# Fitting a minibinder to a cupin's strands and loops

The site on this Actinomycetes cupin domain-containing protein mixes aromatic rings, small loop residues and charges of both signs. A binder has to cover the greasy parts while giving polar groups partners that repay the water they lose.

The target: MQITRSTLTTVKGPRDWFTGDVWIDAVAAAPPPSRVSANLVHFTPGARTHWHRHPLSQTVFVTEGVGLCQRRGGPVEVIRPGDRVLFEADEEHWHGAAPDRLMVHLAINEGDADHDVVHWLSPVTDEEYAAAPATS

The starting 73-residue minibinder: MIRSVYIINKDDDPKTPDLPDGLNVILSDPDGEVGYAVYNVDEDGVRPSFTEEQVEEIAEEYRALGAKVFVSR

All structures and effects here come from a prediction model, so real binding may differ. Each candidate applies swaps to the running best and is compared with it.

## 1. Asp13→Glu

Q: What does lengthening this acidic loop residue do?

A: Predicted binding is much weaker. Asp13 only grazes target Arg15, Thr19 and Gly20, and Glu holds no steady contact. The binder shifts, its Ile8 leaving target Thr44 and its Pro14 leaving Thr19 and Gly20. The longer chain may unsettle the loop.

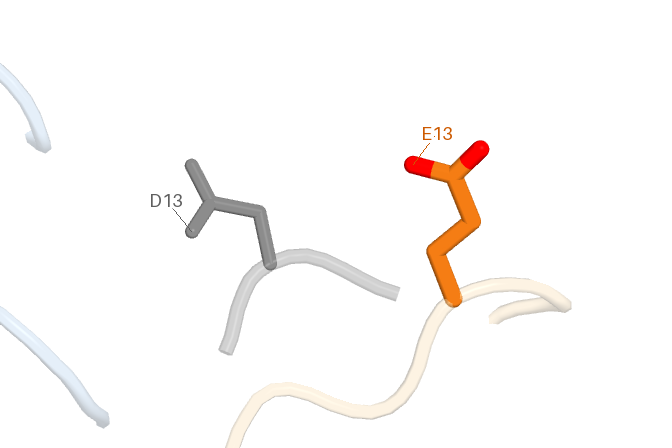
Asp13→Glu, the old binder overlaid on the new pose, with old side chain gray and new orange; target residues, blue in close-ups, are too distant to appear. Throughout, dashed lines are the polar contacts of just the one model drawn; a bond that most other predictions lack is treated as absent in the text.

## 2. Pro14→Tyr, Val34→His, Lys68→His, Ser72→Lys

Q: How do these loop and strand swaps fare together?

A: They greatly weaken predicted binding, leaving no reliable pose. Originally, Pro14 rests on target Thr19, Gly20 and Gly46, and Val34 on Glu64. Binder Lys68 hydrogen-bonds to target Thr10 and pairs with Asp25, while Ser72 lies against target Lys12 and Trp23 and hydrogen-bonds to Asp21. No single swap can be blamed.

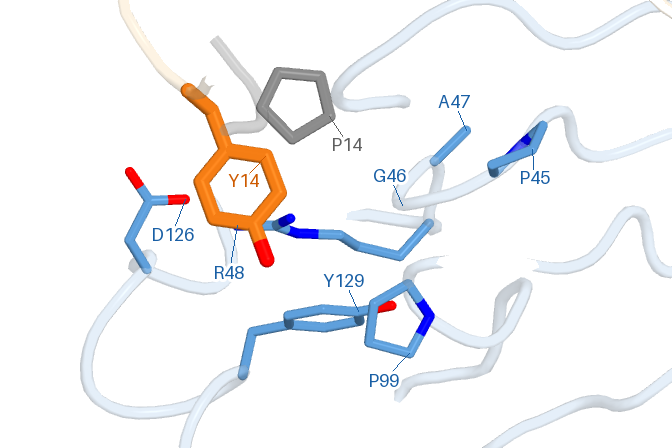
Pro14→Tyr overlaid on the earlier pose, near target Pro45, Gly46 and Arg48.

## 3. Thr16→Ile

Q: What about a larger, nonpolar residue in this loop?

A: Predicted binding falls sharply. Thr16 merely brushes target Pro45 and Pro99, and with Ile the model cannot place the binder confidently. Space may be limited.

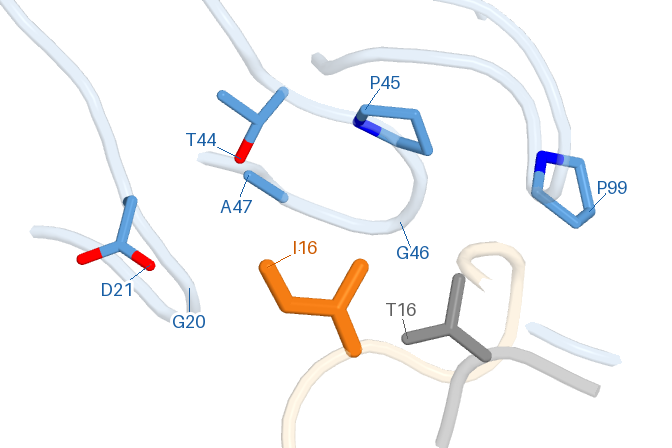
Thr16→Ile overlaid on the earlier pose, near target Pro45 and Pro99.

## 4. Gly35→Leu

Q: What happens when the third strand gains a greasy side chain?

A: Much weaker binding is predicted. Gly35 skims target Asp100, Arg101 and Leu102, whereas Leu yields no dependable pose. A branched hydrocarbon may suit this partly charged patch poorly.

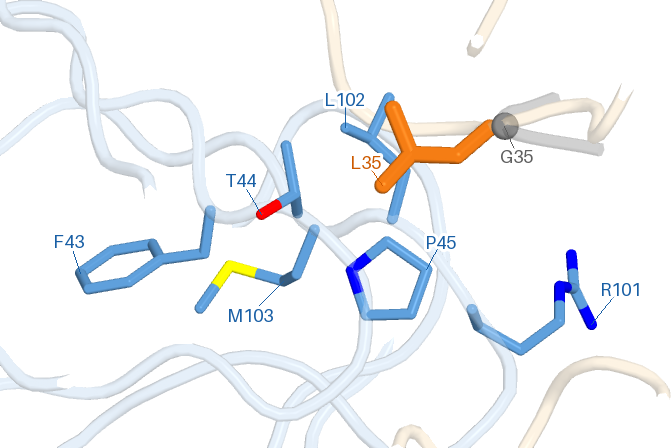
Gly35→Leu overlaid on the earlier pose, near target Arg101 and Leu102.

## 5. Thr16→Val

Q: What if this loop residue trades its hydroxyl for a methyl?

A: Predicted binding is stronger, and this becomes the running best. Val packs against target Pro45, which Thr only brushed. It probably offers the proline ring a nonpolar surface without the extra bulk of Ile.

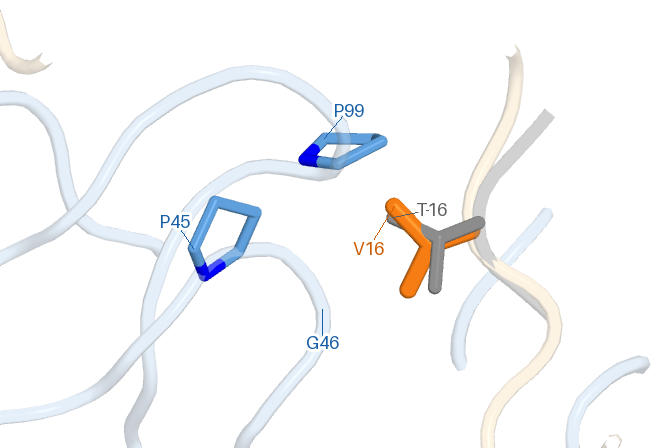
Thr16→Val beside target Pro45, Gly46 and Pro99.

## 6. Lys10→Leu, Val34→Thr, Gly35→Glu, Val71→Ser

Q: How does this mix of loop and third-strand swaps do?

A: It strengthens predicted binding, and all four carry forward. Unlike Gly, Glu35 packs against target Arg101 and Leu102, forming a salt bridge with the arginine and a hydrogen bond to the leucine's backbone. Binder position 34 gives up its contact with Arg101, position 10 stays off the interface, and position 71 still grazes target Trp23.

Elsewhere, binder Asn9 gains a backbone hydrogen bond to target Asp21 as Ser72 loses its bond there. Binder Pro17 meets target Pro99, and Pro14 leaves Thr19. Glu35 is a plausible contributor, but its effect is not isolated.

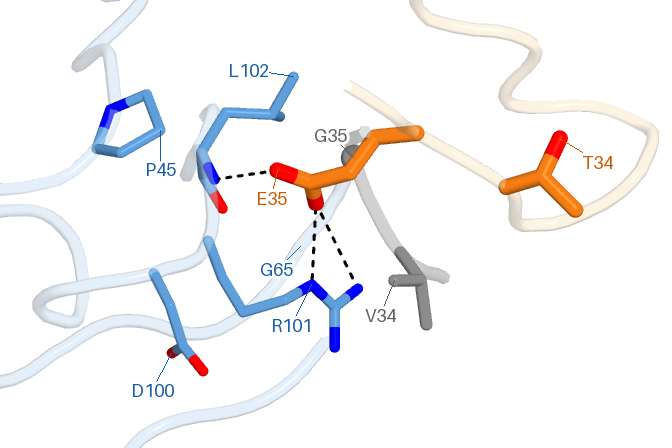
Gly35→Glu and Val34→Thr near target Asp100, Arg101 and Leu102.

## 7. Tyr6→Phe, Pro14→Ala, Pro17→Phe, Glu35→Ala

Q: What follows from changing two loop prolines and two strand residues?

A: Predicted binding is far weaker, with no trustworthy pose. Phe lacks the hydroxyl of Tyr6, which hydrogen-bonds to target His42, and Ala cannot pair with target Arg101. The prolines that rested on target Gly20, Gly46, Pro99 and Asp100 also go. Any of these losses could matter.

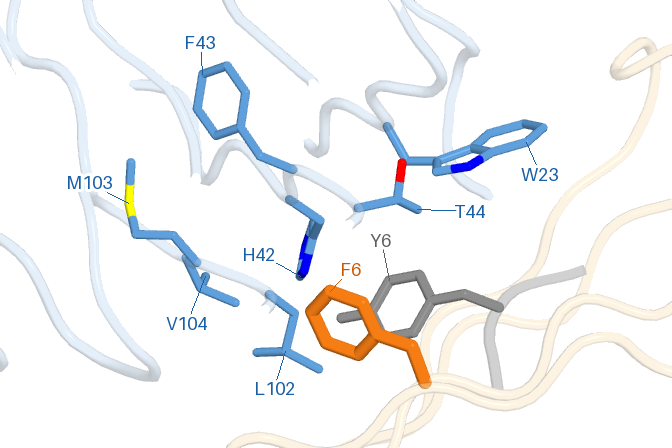
Tyr6→Phe among target Trp23, His42, Thr44 and Leu102.

## 8. Pro14→Val

Q: Can valine stand in for this loop proline?

A: Predicted binding weakens greatly. Pro14 sits against target Gly20 and Gly46, while Val gives no settled pose. Proline's ring restrains the backbone and may hold the loop in shape.

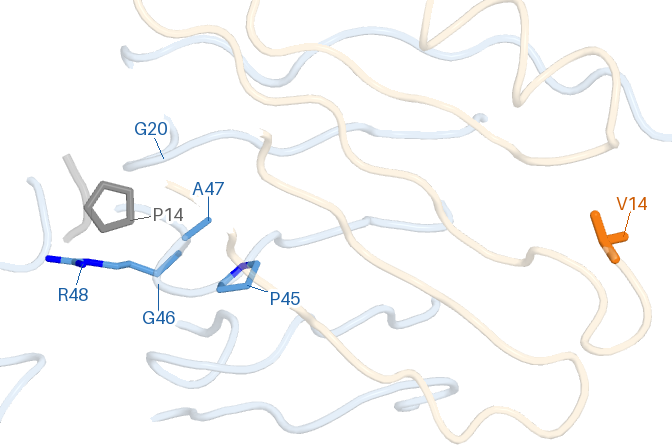
Pro14→Val overlaid on the earlier pose, near target Gly20 and Gly46.

## 9. Val16→Ile, Pro17→Lys, Ile26→Ala, Glu35→Ala

Q: What if two loop residues grow while two strand residues shrink?

A: The model predicts much weaker binding and no convincing pose. Beforehand, Val16 and Ile26 cover target Pro45, Pro17 touches Pro99 and Asp100, and Glu35 pairs with Arg101. Ile16 has already fared poorly alone, but blame may be shared.

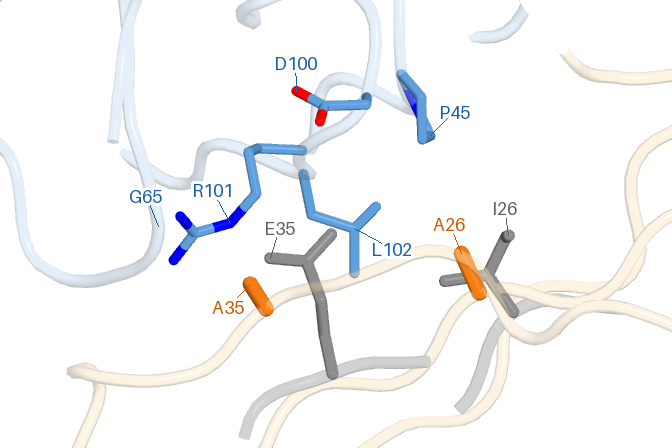
Glu35→Ala and Ile26→Ala near target Pro45, Arg101 and Leu102.

## 10. Glu61→Lys

Q: What does reversing a charge on the binder's helix do?

A: Predicted binding drops steeply, and the pose becomes uncertain. Glu61 has no steady target contact, so the contacts do not explain this.

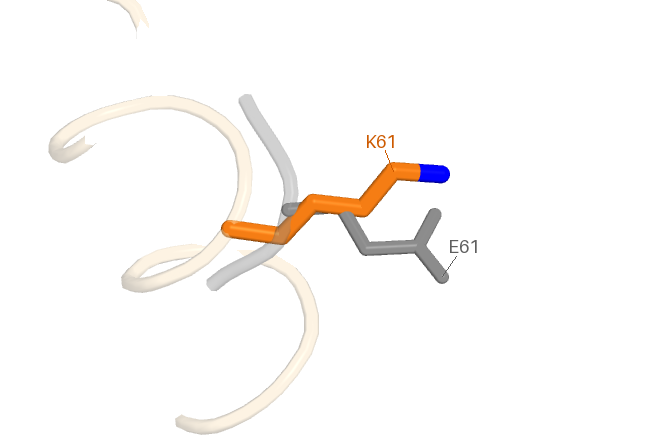
Glu61→Lys, with no target residue near enough to draw.

## 11. Glu35→Asp

Q: How does a shorter acid fare on the third strand?

A: Stronger binding is predicted, making this the running best. Asp keeps the packing on target Arg101 and Leu102, the salt bridge and the hydrogen bond to Leu102's backbone. Unchanged contacts cannot explain the gain, though a shorter chain may give up less freedom in making them.

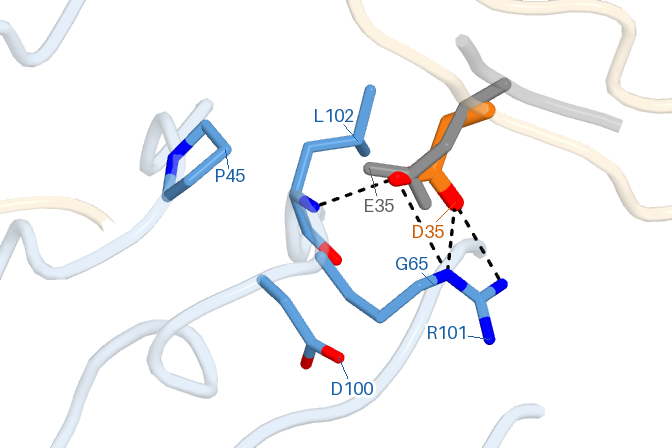
Glu35→Asp beside target Arg101 and Leu102.

## 12. Pro14→Val

Q: How does this loop swap behave with Asp35 in place?

A: Again predicted binding is far weaker. Pro14 still rests on target Gly20 and Gly46, and Val again leaves the pose unresolved, consistent with a need for proline's shape.

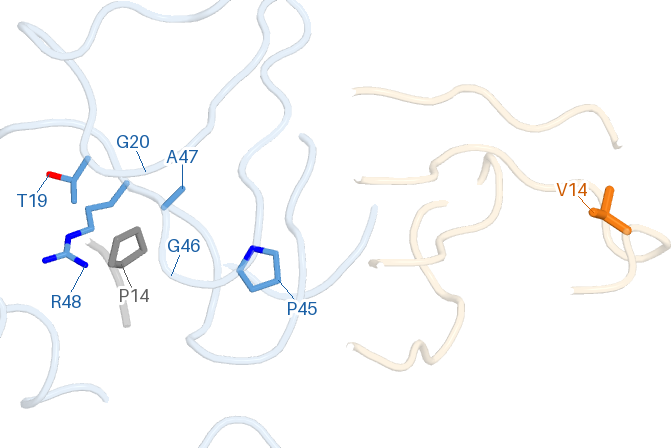
Pro14→Val overlaid on the earlier pose, near target Thr19, Gly20 and Gly46.

## 13. Val16→Thr, Ala37→Pro, Ser71→Asp, Arg73→Leu

Q: What comes of restoring Thr16 alongside third-strand and tail swaps?

A: Predicted binding is weaker. Thr16 keeps the contact with target Pro45, Asp71 still grazes Trp23, and binder positions 37 and 73 stay clear. Binder Pro14 loses target Gly20, while Ser72 trades Lys12 for Trp23. Undoing Val16 may contribute, as may proline in a strand.

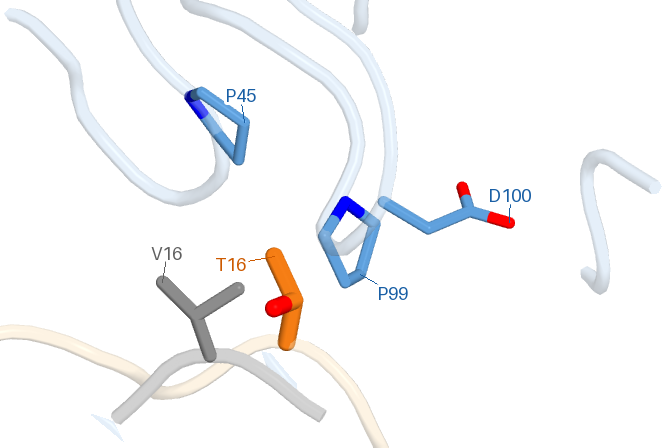
Val16→Thr near target Pro45, Pro99 and Asp100.

## 14. Tyr6→Val

Q: What if the first strand's aromatic becomes a small aliphatic residue?

A: Predicted binding becomes much weaker, without a credible pose. Tyr6 packs against target Trp23, His42, Thr44 and Leu102 and hydrogen-bonds to His42. Val probably cannot span that patch, and its side chain offers no hydrogen bond.

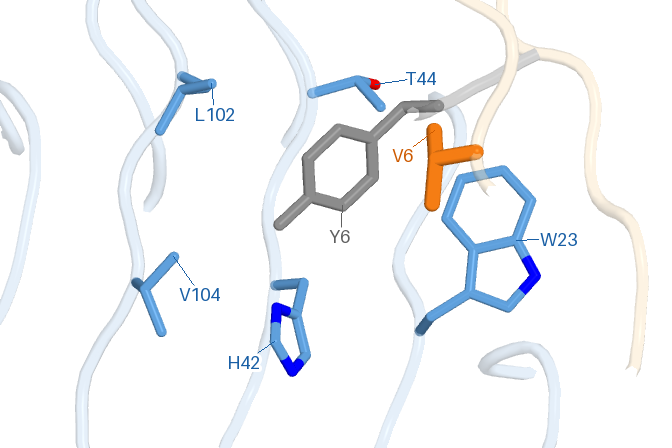
Tyr6→Val among target Trp23, His42, Thr44 and Leu102.

## 15. Ile7→Tyr, Asn9→Asp, Val16→Asn, Asp35→Glu

Q: How do these polar strand and loop replacements combine?

A: They make predicted binding far weaker and the pose unreliable. Ile7 only skims target Trp23, but Asn9 bonds through its backbone to Asp21, which an acid might repel. Asn16 replaces a nonpolar partner for target Pro45, and Glu35 restores the less favored partner for Arg101. Their effects cannot be separated.

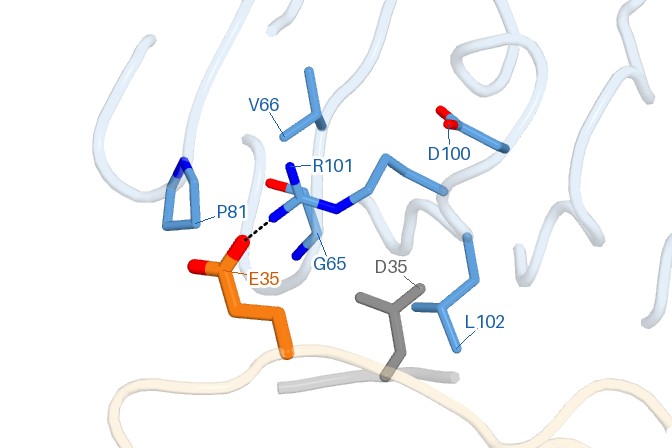
Asp35→Glu near target Asp100, Arg101 and Leu102.

## 16. Ser71→Phe

Q: What does an aromatic ring near the binder's tail do?

A: Predicted binding is about the same, so Ser stays. Both residues only graze target Trp23, suggesting that the ring finds little to cover.

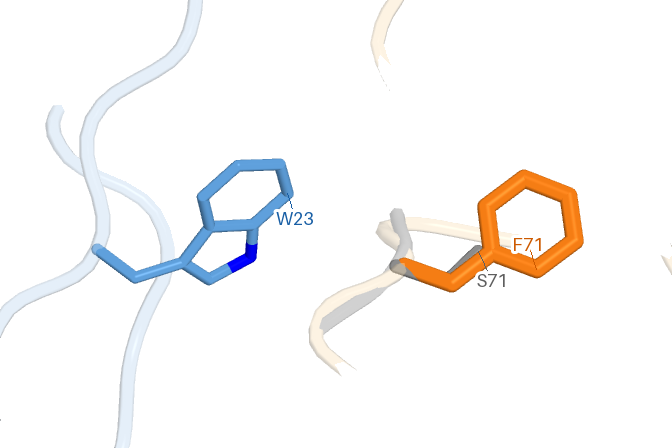
Ser71→Phe near target Trp23.

## 17. Asn9→Pro, Asp13→Glu, Glu33→Thr, Phe70→Ala

Q: What happens with swaps spread over three strands and a loop?

A: Far weaker binding is predicted, with no clear pose. Pro lacks the backbone NH that Asn9 can offer target Asp21, and Ala removes the ring lying on target Thr10, Trp23 and His42. Glu33 only brushes target Arg101, and Glu13 has already fared poorly alone. Several causes are plausible.

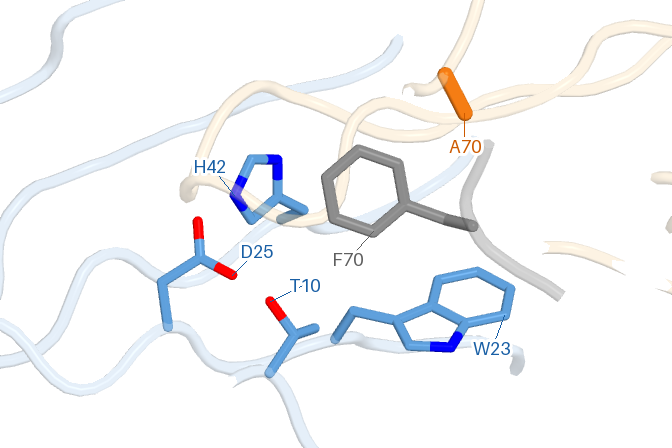
Phe70→Ala overlaid on the earlier pose, near target Thr10, Trp23 and His42.

## 18. Phe70→Ile

Q: Can a branched hydrocarbon replace the fourth strand's ring?

A: Predicted binding is much weaker. Ile keeps target Trp23 but loses Thr10 and His42, and binder Ser72 slips off target Lys12. A broad, flat ring seems to matter beyond greasiness alone.

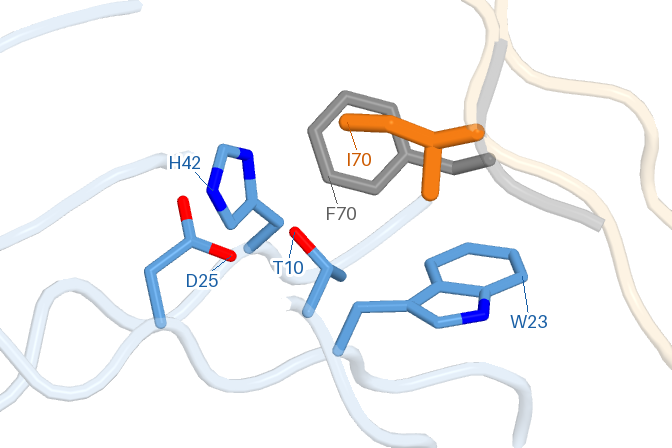
Phe70→Ile beside target Thr10, Trp23, Asp25 and His42.

## What this target wants

Candidate 11 is the best overall, with a confidently modelled interface and far stronger predicted binding than the start. It carries Lys10→Leu, Thr16→Val, Val34→Thr, Gly35→Asp and Val71→Ser.

The final sequence: MIRSVYIINLDDDPKVPDLPDGLNVILSDPDGETDYAVYNVDEDGVRPSFTEEQVEEIAEEYRALGAKVFSSR

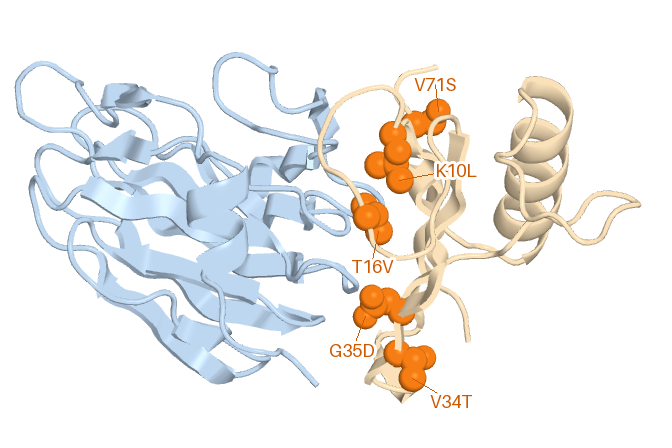
The final complex, target pale blue and binder pale orange, with side chains changed from the start as orange spheres.

The predictions favor aromatic rings over target Trp23 and His42, supplied by binder Tyr6 and Phe70. In the binder's loop, they favor Pro14 against target Gly20 and Gly46, and a compact, nonpolar Val16 against Pro45. At binder position 35 they favor an acid, preferably Asp, to meet target Arg101 and the backbone of Leu102.

Other contacts are present but never tested singly. Binder Ile8 covers target Asp21, Trp23 and Thr44, Pro17 meets Pro99, and Ile26 meets Pro45. Binder Asn9, Ser28 and Lys68 provide polar links to target Asp21, Glu64 and Asp25, respectively.

The predictions argue against trading either aromatic for a smaller aliphatic residue, and against binder Glu13, Val14, Ile16, Leu35 or Lys61. Binder position 71 looks more forgiving, accepting Phe with no predicted benefit.